# Mutating a minibinder against a bacterial nuclear transport factor 2 family protein

Our target is a bacterial protein of the nuclear transport factor 2 family: MGRRPDPRARDHVRVTAAGRWAKAYERAWRAGDGEAAAALYAEDCVFRSHPFRELEDARAYMRRVVPEAEAPEVWFGEPVEEGDVAAVEYWALLVEPNGTESTIAGLHRIRFGPDGLVAEARDYWHLEPGHRRPPPEWGR

Our starting design is a minibinder of 90 residues: SNLSVAAMSDAQFAKLAQEAVDEFDAYLDGEIPELSPEVFDSLMAVGELYFPDEMKGAEKMSKEELDEIFADVINYLDEALAAYEEKMAQ

Backbone model:
Amino acid sequence: MGRRPDPRARDHVRVTAAGRWAKAYERAWRAGDGEAAAALYAEDCVFRSHPFRELEDARAYMRRVVPEAEAPEVWFGEPVEEGDVAAVEYWALLVEPNGTESTIAGLHRIRFGPDGLVAEARDYWHLEPGHRRPPPEWGR
Amino acid sequence: SNLSVAAMSDAQFAKLAQEAVDEFDAYLDGEIPELSPEVFDSLMAVGELYFPDEMKGAEKMSKEELDEIFADVINYLDEALAAYEEKMAQ
């Protein structure tokens, strides 16, 4: 018995490395699971958490920052992809442990290695005080 | 390693997808009485990634309820196979 052909399955969902990364990161962030987020990155990932920052240990960064917010509301956009490179927009409403509310919106630029782990990443973002929800068509 | 379905290459994911689709079809056709532990775990992992709301309480679901969700997971795996095959044909 062969594979089920389904020519009708052409909607907005992608099952690529970038799509899988975005779903996994979204899940990890909502759960505060720094280990799950860290596991998406190569041990030797070339990473900057902001373009003006020095190179950082990506896994250590994710273990530290992903659990910092309490139950964030998170939205990831559809990845824009070419070859092994992707860009994924995100938006999150954050509550810090001291009760401070903030909104971050940004773009994670990723290059995947041959093992499917993130080999290089740069994060670009804006942060503002308080909560501002994303516009309805954001991330398309 | 195959511990995380998100942390694998497109080729590795396509192989996982092909194996799951083939085995699930055989299972639904009655050619095998149950899914192998490996395919079952793969379908659970993909389901948790893409259908997290539907997977709530999966450990308490009947076989029939799980089969319905797994059919949706298989549809997404078919999409992955189609996309990978299209990419490799270029």

Let's look at where they meet, around Arg20 in a helix of the target. The binder's Val5 and Met8 hydrogen-bond to this arginine through their backbones, while its Ala6 and Phe13 lie against it. The binder's Asp10 adds a salt bridge to the arginine and a hydrogen bond to the backbone of target Ala17.

From the binder's second helix, Leu49 rests on target Lys23 and Ala24, and Tyr50 on target Arg20 and Lys23. A neighboring target loop offers Val13 to the binder's Tyr76, and Val15 to its Phe13 and Ala80.

All the structures and effects we discuss come from calculation, not from experiment. We compare each mutant with the baseline, meaning the best design up to that point, and mutations are always in the binder.

## 1. Leucine in place of Ala6

Leucine in place of Ala6 is computed to be strongly unfavorable. The alanine sits in the binder's opening loop, directly against target Arg20. With leucine, the calculation finds no reliable way to place the binder, so we have no new contacts to inspect. The likely reading is that a methyl group fits here and a larger, branched side chain does not.

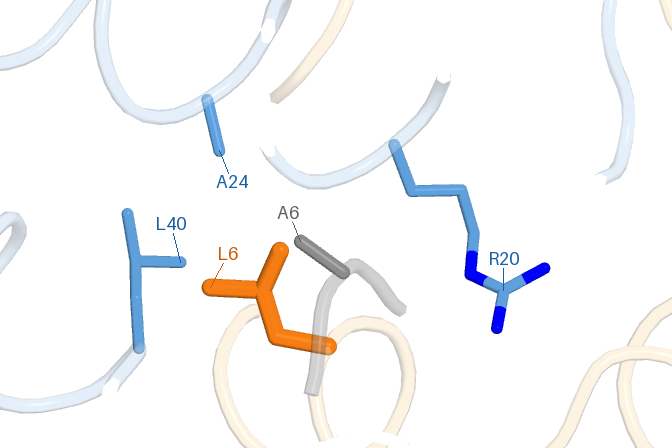
Leucine in place of Ala6, near target Arg20, Ala24 and Leu40, with the old side chain in gray, the new one in orange and target residues in blue. Throughout, dashed lines are the polar contacts of just the one model drawn; the text goes by what most predictions agree on, which may be fewer bonds.

## 2. Glutamate in place of Ala83

With glutamate in place of Ala83, computed binding goes up. The alanine, in the third helix, has no lasting contact with the target. The longer glutamate just grazes target Val15, and the binder shifts its position. So light a touch hardly explains the gain, although the shift may contribute. We carry Glu83 forward.

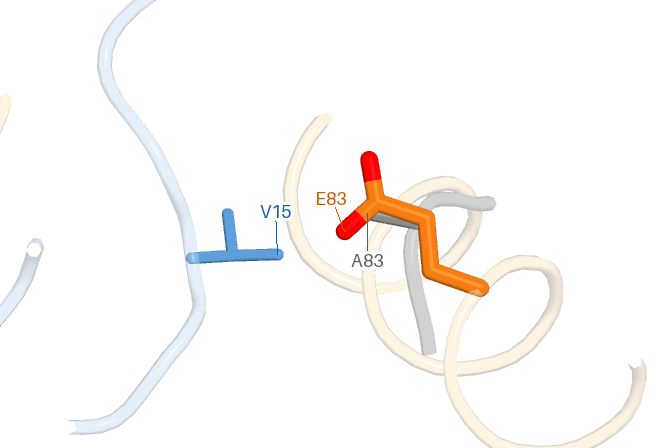
Glutamate in place of Ala83, beside target Val15.

## 3. Aspartate in place of Phe13

Aspartate in place of Phe13 is heavily disfavored by the calculation. In the baseline, this first-helix ring lies against target Arg20, whereas the mutant has no dependable bound arrangement. You might expect an acid to suit an arginine. But arginine also offers a flat face and a hydrocarbon stem, which a ring can probably cover much better than a short carboxylate can.

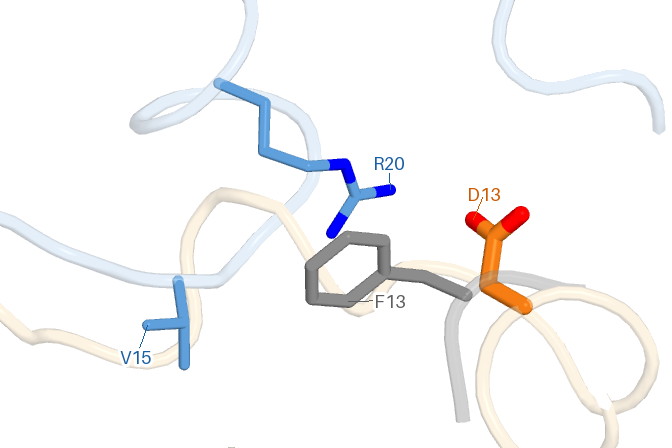
Aspartate in place of Phe13, overlaid on the baseline's pose, with target Val15 and Arg20.

## 4. Valine in place of Asn75, isoleucine in place of Ala80

With valine in place of Asn75 and isoleucine in place of Ala80, computed binding goes down. Both lie in the third helix. Valine reaches target Arg4, where asparagine has no stable partner, and isoleucine adds target Val13 to the alanine's contact with Val15.

Elsewhere, the binder's Ala6 gains a backbone hydrogen bond to target Arg20, and its Glu83 engages target Arg14 and the Val15 backbone. Its Tyr50, however, loses a hydrogen bond to the backbone of target Arg14. Notice that added contacts need not improve a design. This pair alone cannot tell us which mutation is responsible, and we keep neither.

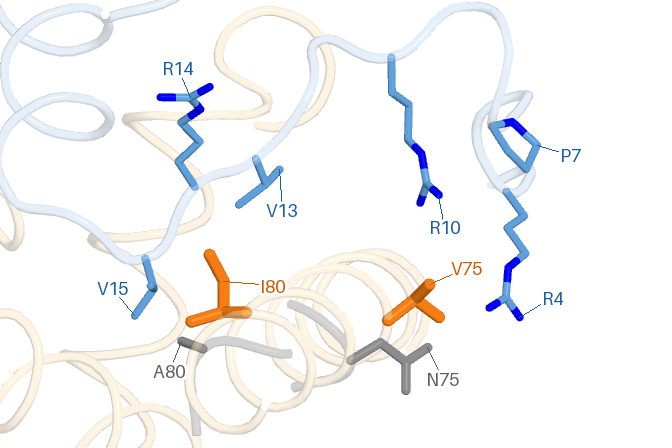
Valine in place of Asn75 and isoleucine in place of Ala80, with target residues including Arg4, Val13 and Val15.

## 5. Asparagine in place of Ser4

Asparagine in place of Ser4 is computed to be favorable. The serine, in the opening loop, makes no persistent contact, while the slightly longer asparagine brushes target Ala39 and Leu40. The binder's Tyr50 also settles against target Val15, so the benefit may be partly indirect. Asn4 joins Glu83 in the baseline.

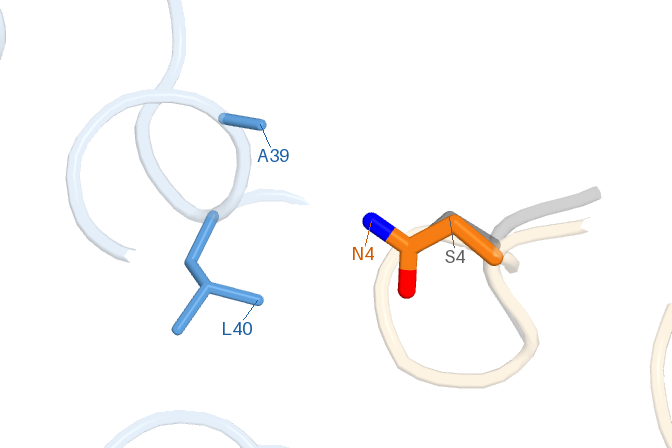
Asparagine in place of Ser4, near target Ala39 and Leu40.

## 6. Isoleucine in place of Phe13

Isoleucine in place of Phe13 sends computed binding sharply down. We lose the ring that covers target Arg20, and no trustworthy complex emerges. Isoleucine is hydrophobic too, so that property alone seems insufficient. Its branched shape is probably a poor substitute for a flat aromatic face.

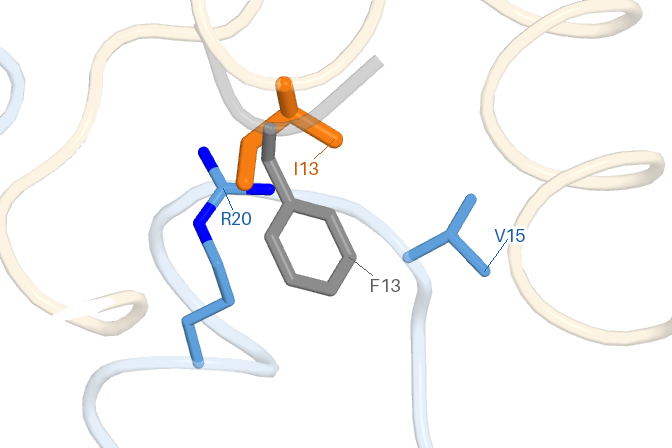
Isoleucine in place of Phe13, with target Val15 and Arg20.

## 7. Aspartate in place of Asn75

Aspartate in place of Asn75 leaves computed binding about the same. Neither side chain holds a steady contact with the target, which may be why the added charge matters so little. Target Val15 simply trades partners, from the binder's Tyr50 to its Tyr76. We stay with Asn75.

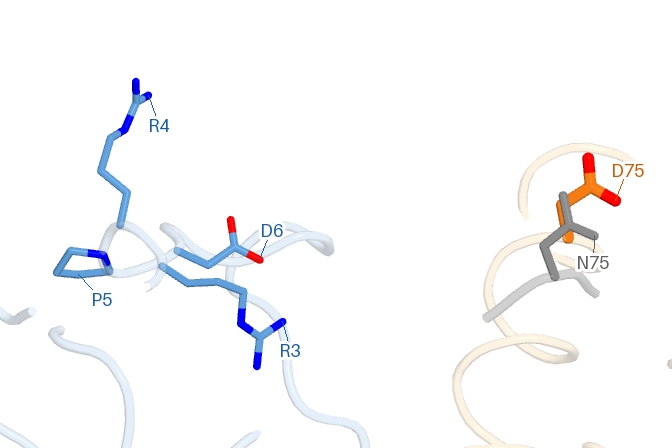
Aspartate in place of Asn75, with target Arg3, Arg4, Pro5 and Asp6.

## 8. Glutamate in place of Val5

The calculation strongly disfavors glutamate in place of Val5. The backbone hydrogen bond from this loop position to target Arg20 survives, and the losses appear farther away. The binder's Leu49 leaves target Arg20, and its Tyr50 gives up both target Val15 and the hydrogen bond to Arg14. Perhaps valine helps hold the loop against the rest of the binder, a job that a charged side chain would do poorly.

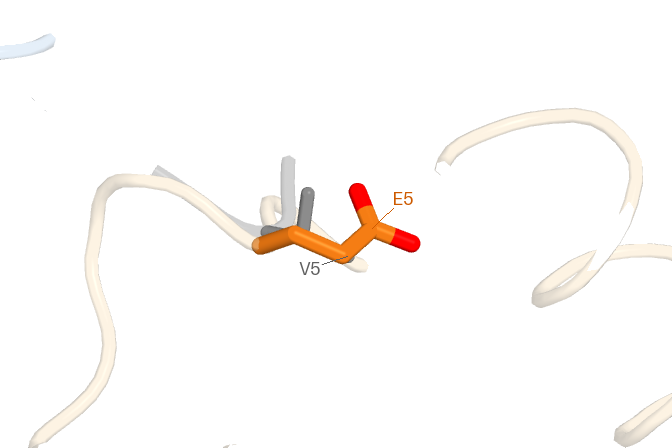
Glutamate in place of Val5, with no target residue near enough to be drawn.

## 9. Histidine in place of Asn4

Histidine in place of Asn4 is computed to be very unfavorable. Asparagine lightly touches target Ala39 and Leu40, and histidine keeps no regular contact. That small difference does not account for so large a drop. The bulkier ring may disturb the loop, but that is conjecture. Asn4 stays.

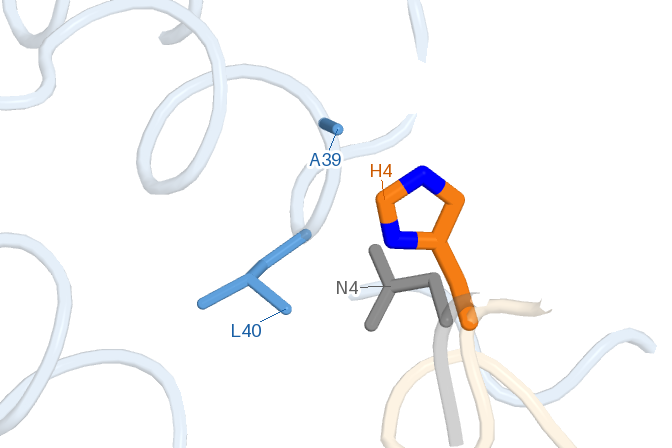
Histidine in place of Asn4, with target Ala39 and Leu40.

## 10. Isoleucine in place of Gln12, glutamate in place of Phe13

With isoleucine in place of Gln12 and glutamate in place of Phe13, computed binding goes far down. In the baseline's first helix, the glutamine skims target Asp115 and the phenylalanine covers target Arg20. The mutant cannot be positioned with confidence. Our earlier results make the missing ring the natural suspect, but we cannot separate its effect from that of the isoleucine.

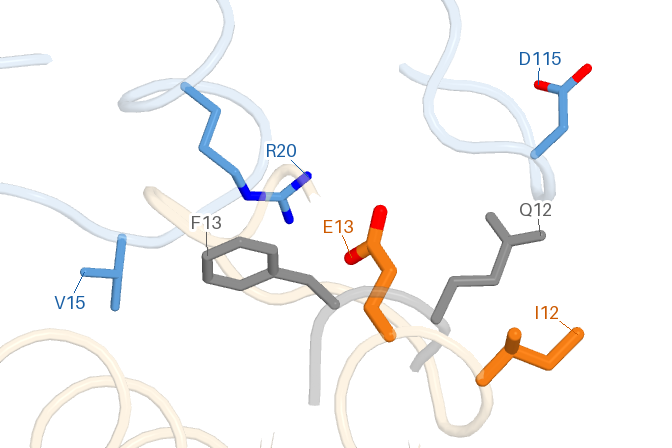
Isoleucine in place of Gln12 and glutamate in place of Phe13, overlaid on the baseline's pose, with target Val15, Arg20 and Asp115.

## 11. Tryptophan in place of Phe13

Tryptophan in place of Phe13 is strongly disfavored by the calculation. Tryptophan often stacks well on arginine, yet here the contact with target Arg20 gives way to a complex too uncertain to interpret. So being aromatic is not enough either. The position appears to need the size and shape of a single phenyl ring.

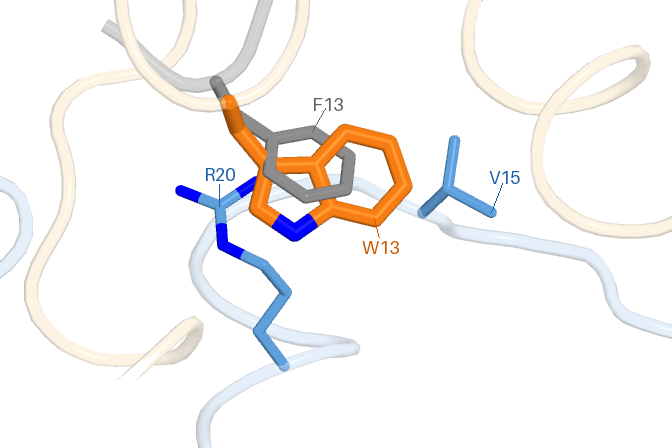
Tryptophan in place of Phe13, beside target Val15 and Arg20.

## 12. Isoleucine in place of Ala80

Isoleucine in place of Ala80, now on its own, is computed to be unfavorable. Alanine touches target Val15, while isoleucine spreads across Val13, Arg14 and Val15. The binder also gains hydrogen bonds from Met8 to target Asp115 and from Asn75 to target Arg4, and its Phe13 meets target Val15.

In exchange, the binder's Leu49 loses target Arg20, and its Tyr50 loses target Val13 and the bond to the Arg14 backbone. Both mutants carrying Ile80 fall behind, which suggests that bulk here interferes with how the second helix sits on the target.

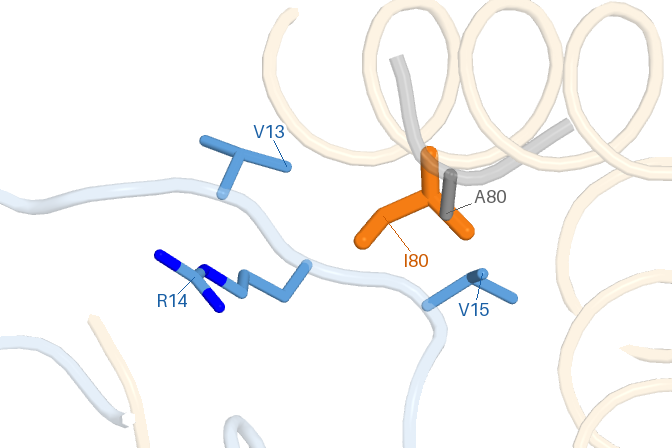
Isoleucine in place of Ala80, with target Val13, Arg14 and Val15.

## 13. Lysine in place of Ala6

Computed binding goes down steeply with lysine in place of Ala6. Alanine nestles against target Arg20, but the mutant yields no credible placement. A positive charge beside that arginine is presumably unwelcome. Since neutral leucine also fares badly, though, lack of room is the simpler explanation for both.

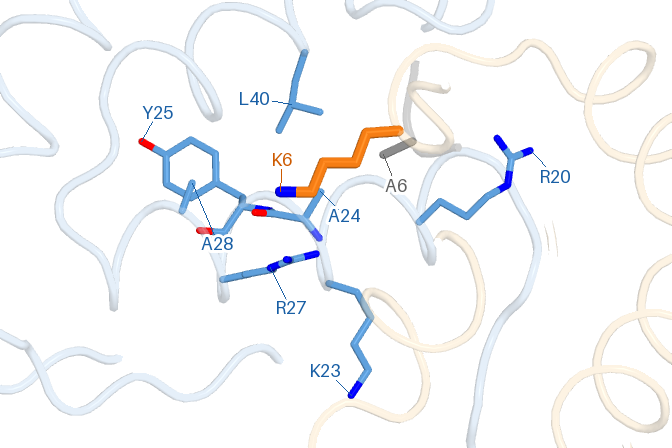
Lysine in place of Ala6, overlaid on the baseline's pose, with target residues including Arg20, Lys23, Ala24 and Arg27.

## 14. Phenylalanine in place of Asp10, tryptophan in place of Leu49

Phenylalanine in place of Asp10, together with tryptophan in place of Leu49, is computed to be highly unfavorable. The aspartate bonds to target Arg20 and the Ala17 backbone, and the leucine lies across target Arg20, Lys23 and Ala24. With both replaced, the calculation gives no reliable complex. Phenylalanine cannot make those polar bonds, and tryptophan may crowd the target helix. Either or both could be responsible.

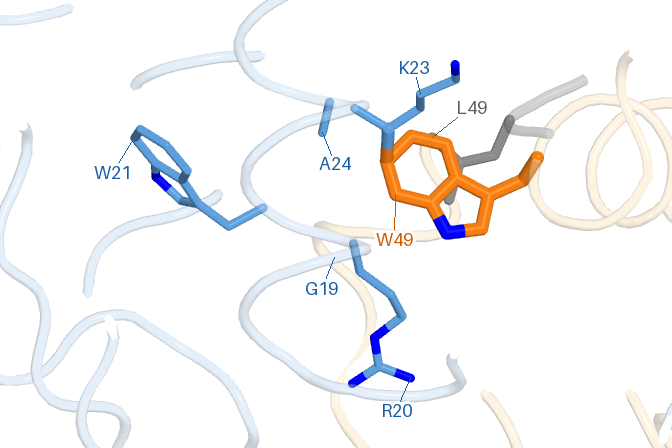
Tryptophan in place of Leu49, with target residues including Arg20, Lys23 and Ala24.

## 15. Lysine in place of Ser9, tryptophan in place of Tyr50

The calculation heavily disfavors lysine in place of Ser9 combined with tryptophan in place of Tyr50. The loop serine makes glancing contact with target Arg20, Pro114, Asp115 and Gly116. The tyrosine fits among target Val13, Val15, Arg20 and Lys23 and bonds to the Arg14 backbone. Where the mutant would sit is unclear. Both new side chains are larger, so crowding is plausible, but we cannot assign it to either one.

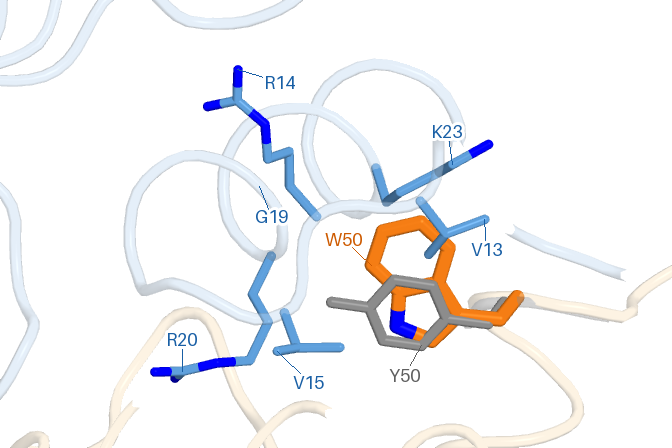
Tryptophan in place of Tyr50, overlaid on the baseline's pose, with target residues including Val13, Arg14, Arg20 and Lys23.

## 16. Valine in place of Ile74

Valine in place of Ile74 is computed to be roughly neutral. Neither residue makes lasting contact with the target from this third-helix position, and the binder's Tyr76 stops leaning on target Arg10 at no evident cost. The smaller side chain seems tolerated, but the baseline keeps Ile74.

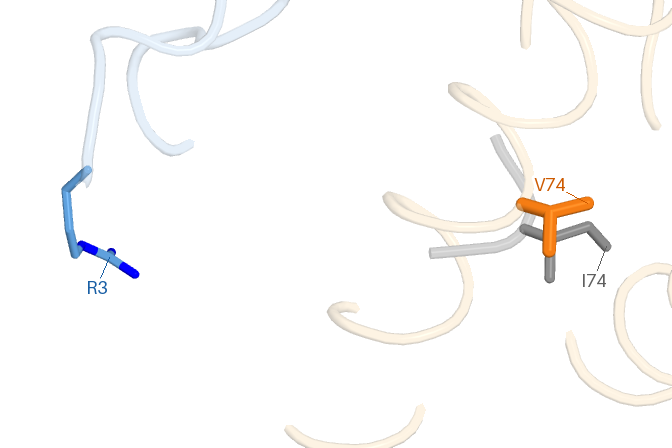
Valine in place of Ile74, with target Arg3.

## 17. Phenylalanine in place of Tyr50, alanine in place of Tyr76

With phenylalanine in place of Tyr50 and alanine in place of Tyr76, computed binding goes up by a large margin. Lacking the hydroxyl, Phe50 loses the hydrogen bond to target Arg14. It stays against target Val13, Arg20 and Lys23, and exchanges Val15 for His12. Ala76 keeps target Val13 but gives up the tyrosine's packing and hydrogen bond with target Arg10.

The binder also shifts. Its Phe13 reaches target Val15, its Phe51 meets target Val13, and its Ala80 moves from the former valine to the latter. We might infer that trimming the tyrosines allows a closer hydrophobic fit around Val13, worth more than the lost hydrogen bonds. Neither mutation is tested alone, so the credit goes to the pair, and we keep both.

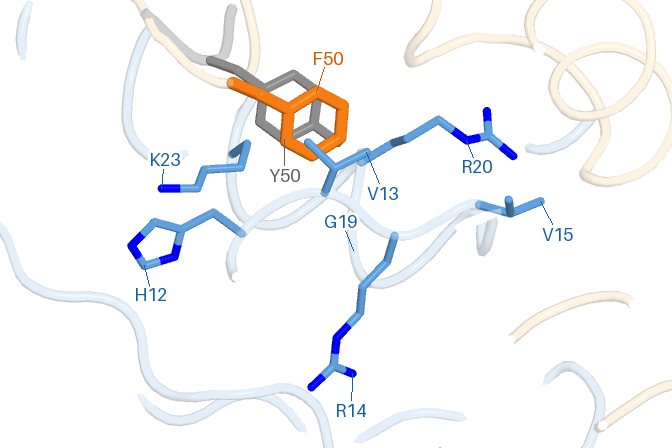
Phenylalanine in place of Tyr50, with target residues including His12, Val13, Arg20 and Lys23.

## The resulting design

The best design in the series carries Asn4, Phe50, Ala76 and Glu83. Its computed binding is far above that of the start, and its interface is predicted with confidence.

Here is its sequence: SNLNVAAMSDAQFAKLAQEAVDEFDAYLDGEIPELSPEVFDSLMAVGELFFPDEMKGAEKMSKEELDEIFADVINALDEALAEYEEKMAQ

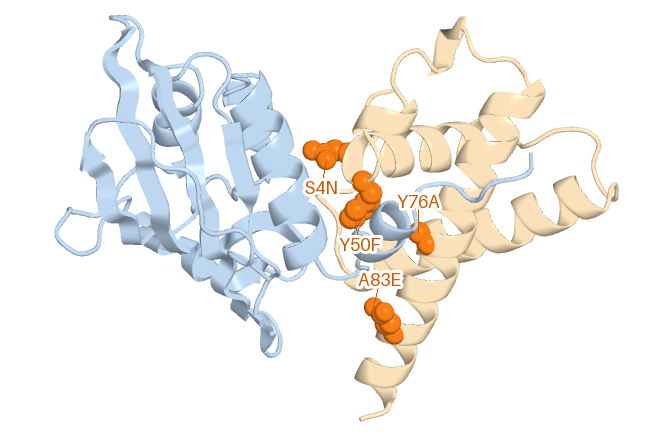
The whole final complex, with the target in pale blue, the binder in pale orange and the side chains that differ from the start as orange spheres.

## What this target wants from a binder

First, the predictions favor a close fit around target Arg20. The binder supplies backbone hydrogen bonds from Val5, Met8 and Ser9, a small side chain at position 6 and a phenyl ring at 13. An aspartate at 10 provides the salt bridge, and a leucine at 49 covers the target helix, although we only see those two changed together.

Second, they favor compact hydrophobic packing on the target loop containing Val13 and Val15. On the binder, that means phenylalanine at 50 paired with alanine at 76, and alanine at 80, with Phe51 and Tyr84 alongside. At the binder's edges, asparagine at 4 and glutamate at 83 are favored for reasons the contacts leave unclear.

Finally, the predictions argue against enlarging the binder's Ala6 or Ala80, against glutamate at 5 or histidine at 4, and against acidic, branched or larger replacements for its Phe13. Tryptophan at 49 or 50 is suspect too, though each appears only in a double mutant. On this target, computed binding seems to depend more on how well the side chains fit than on how many contacts they add.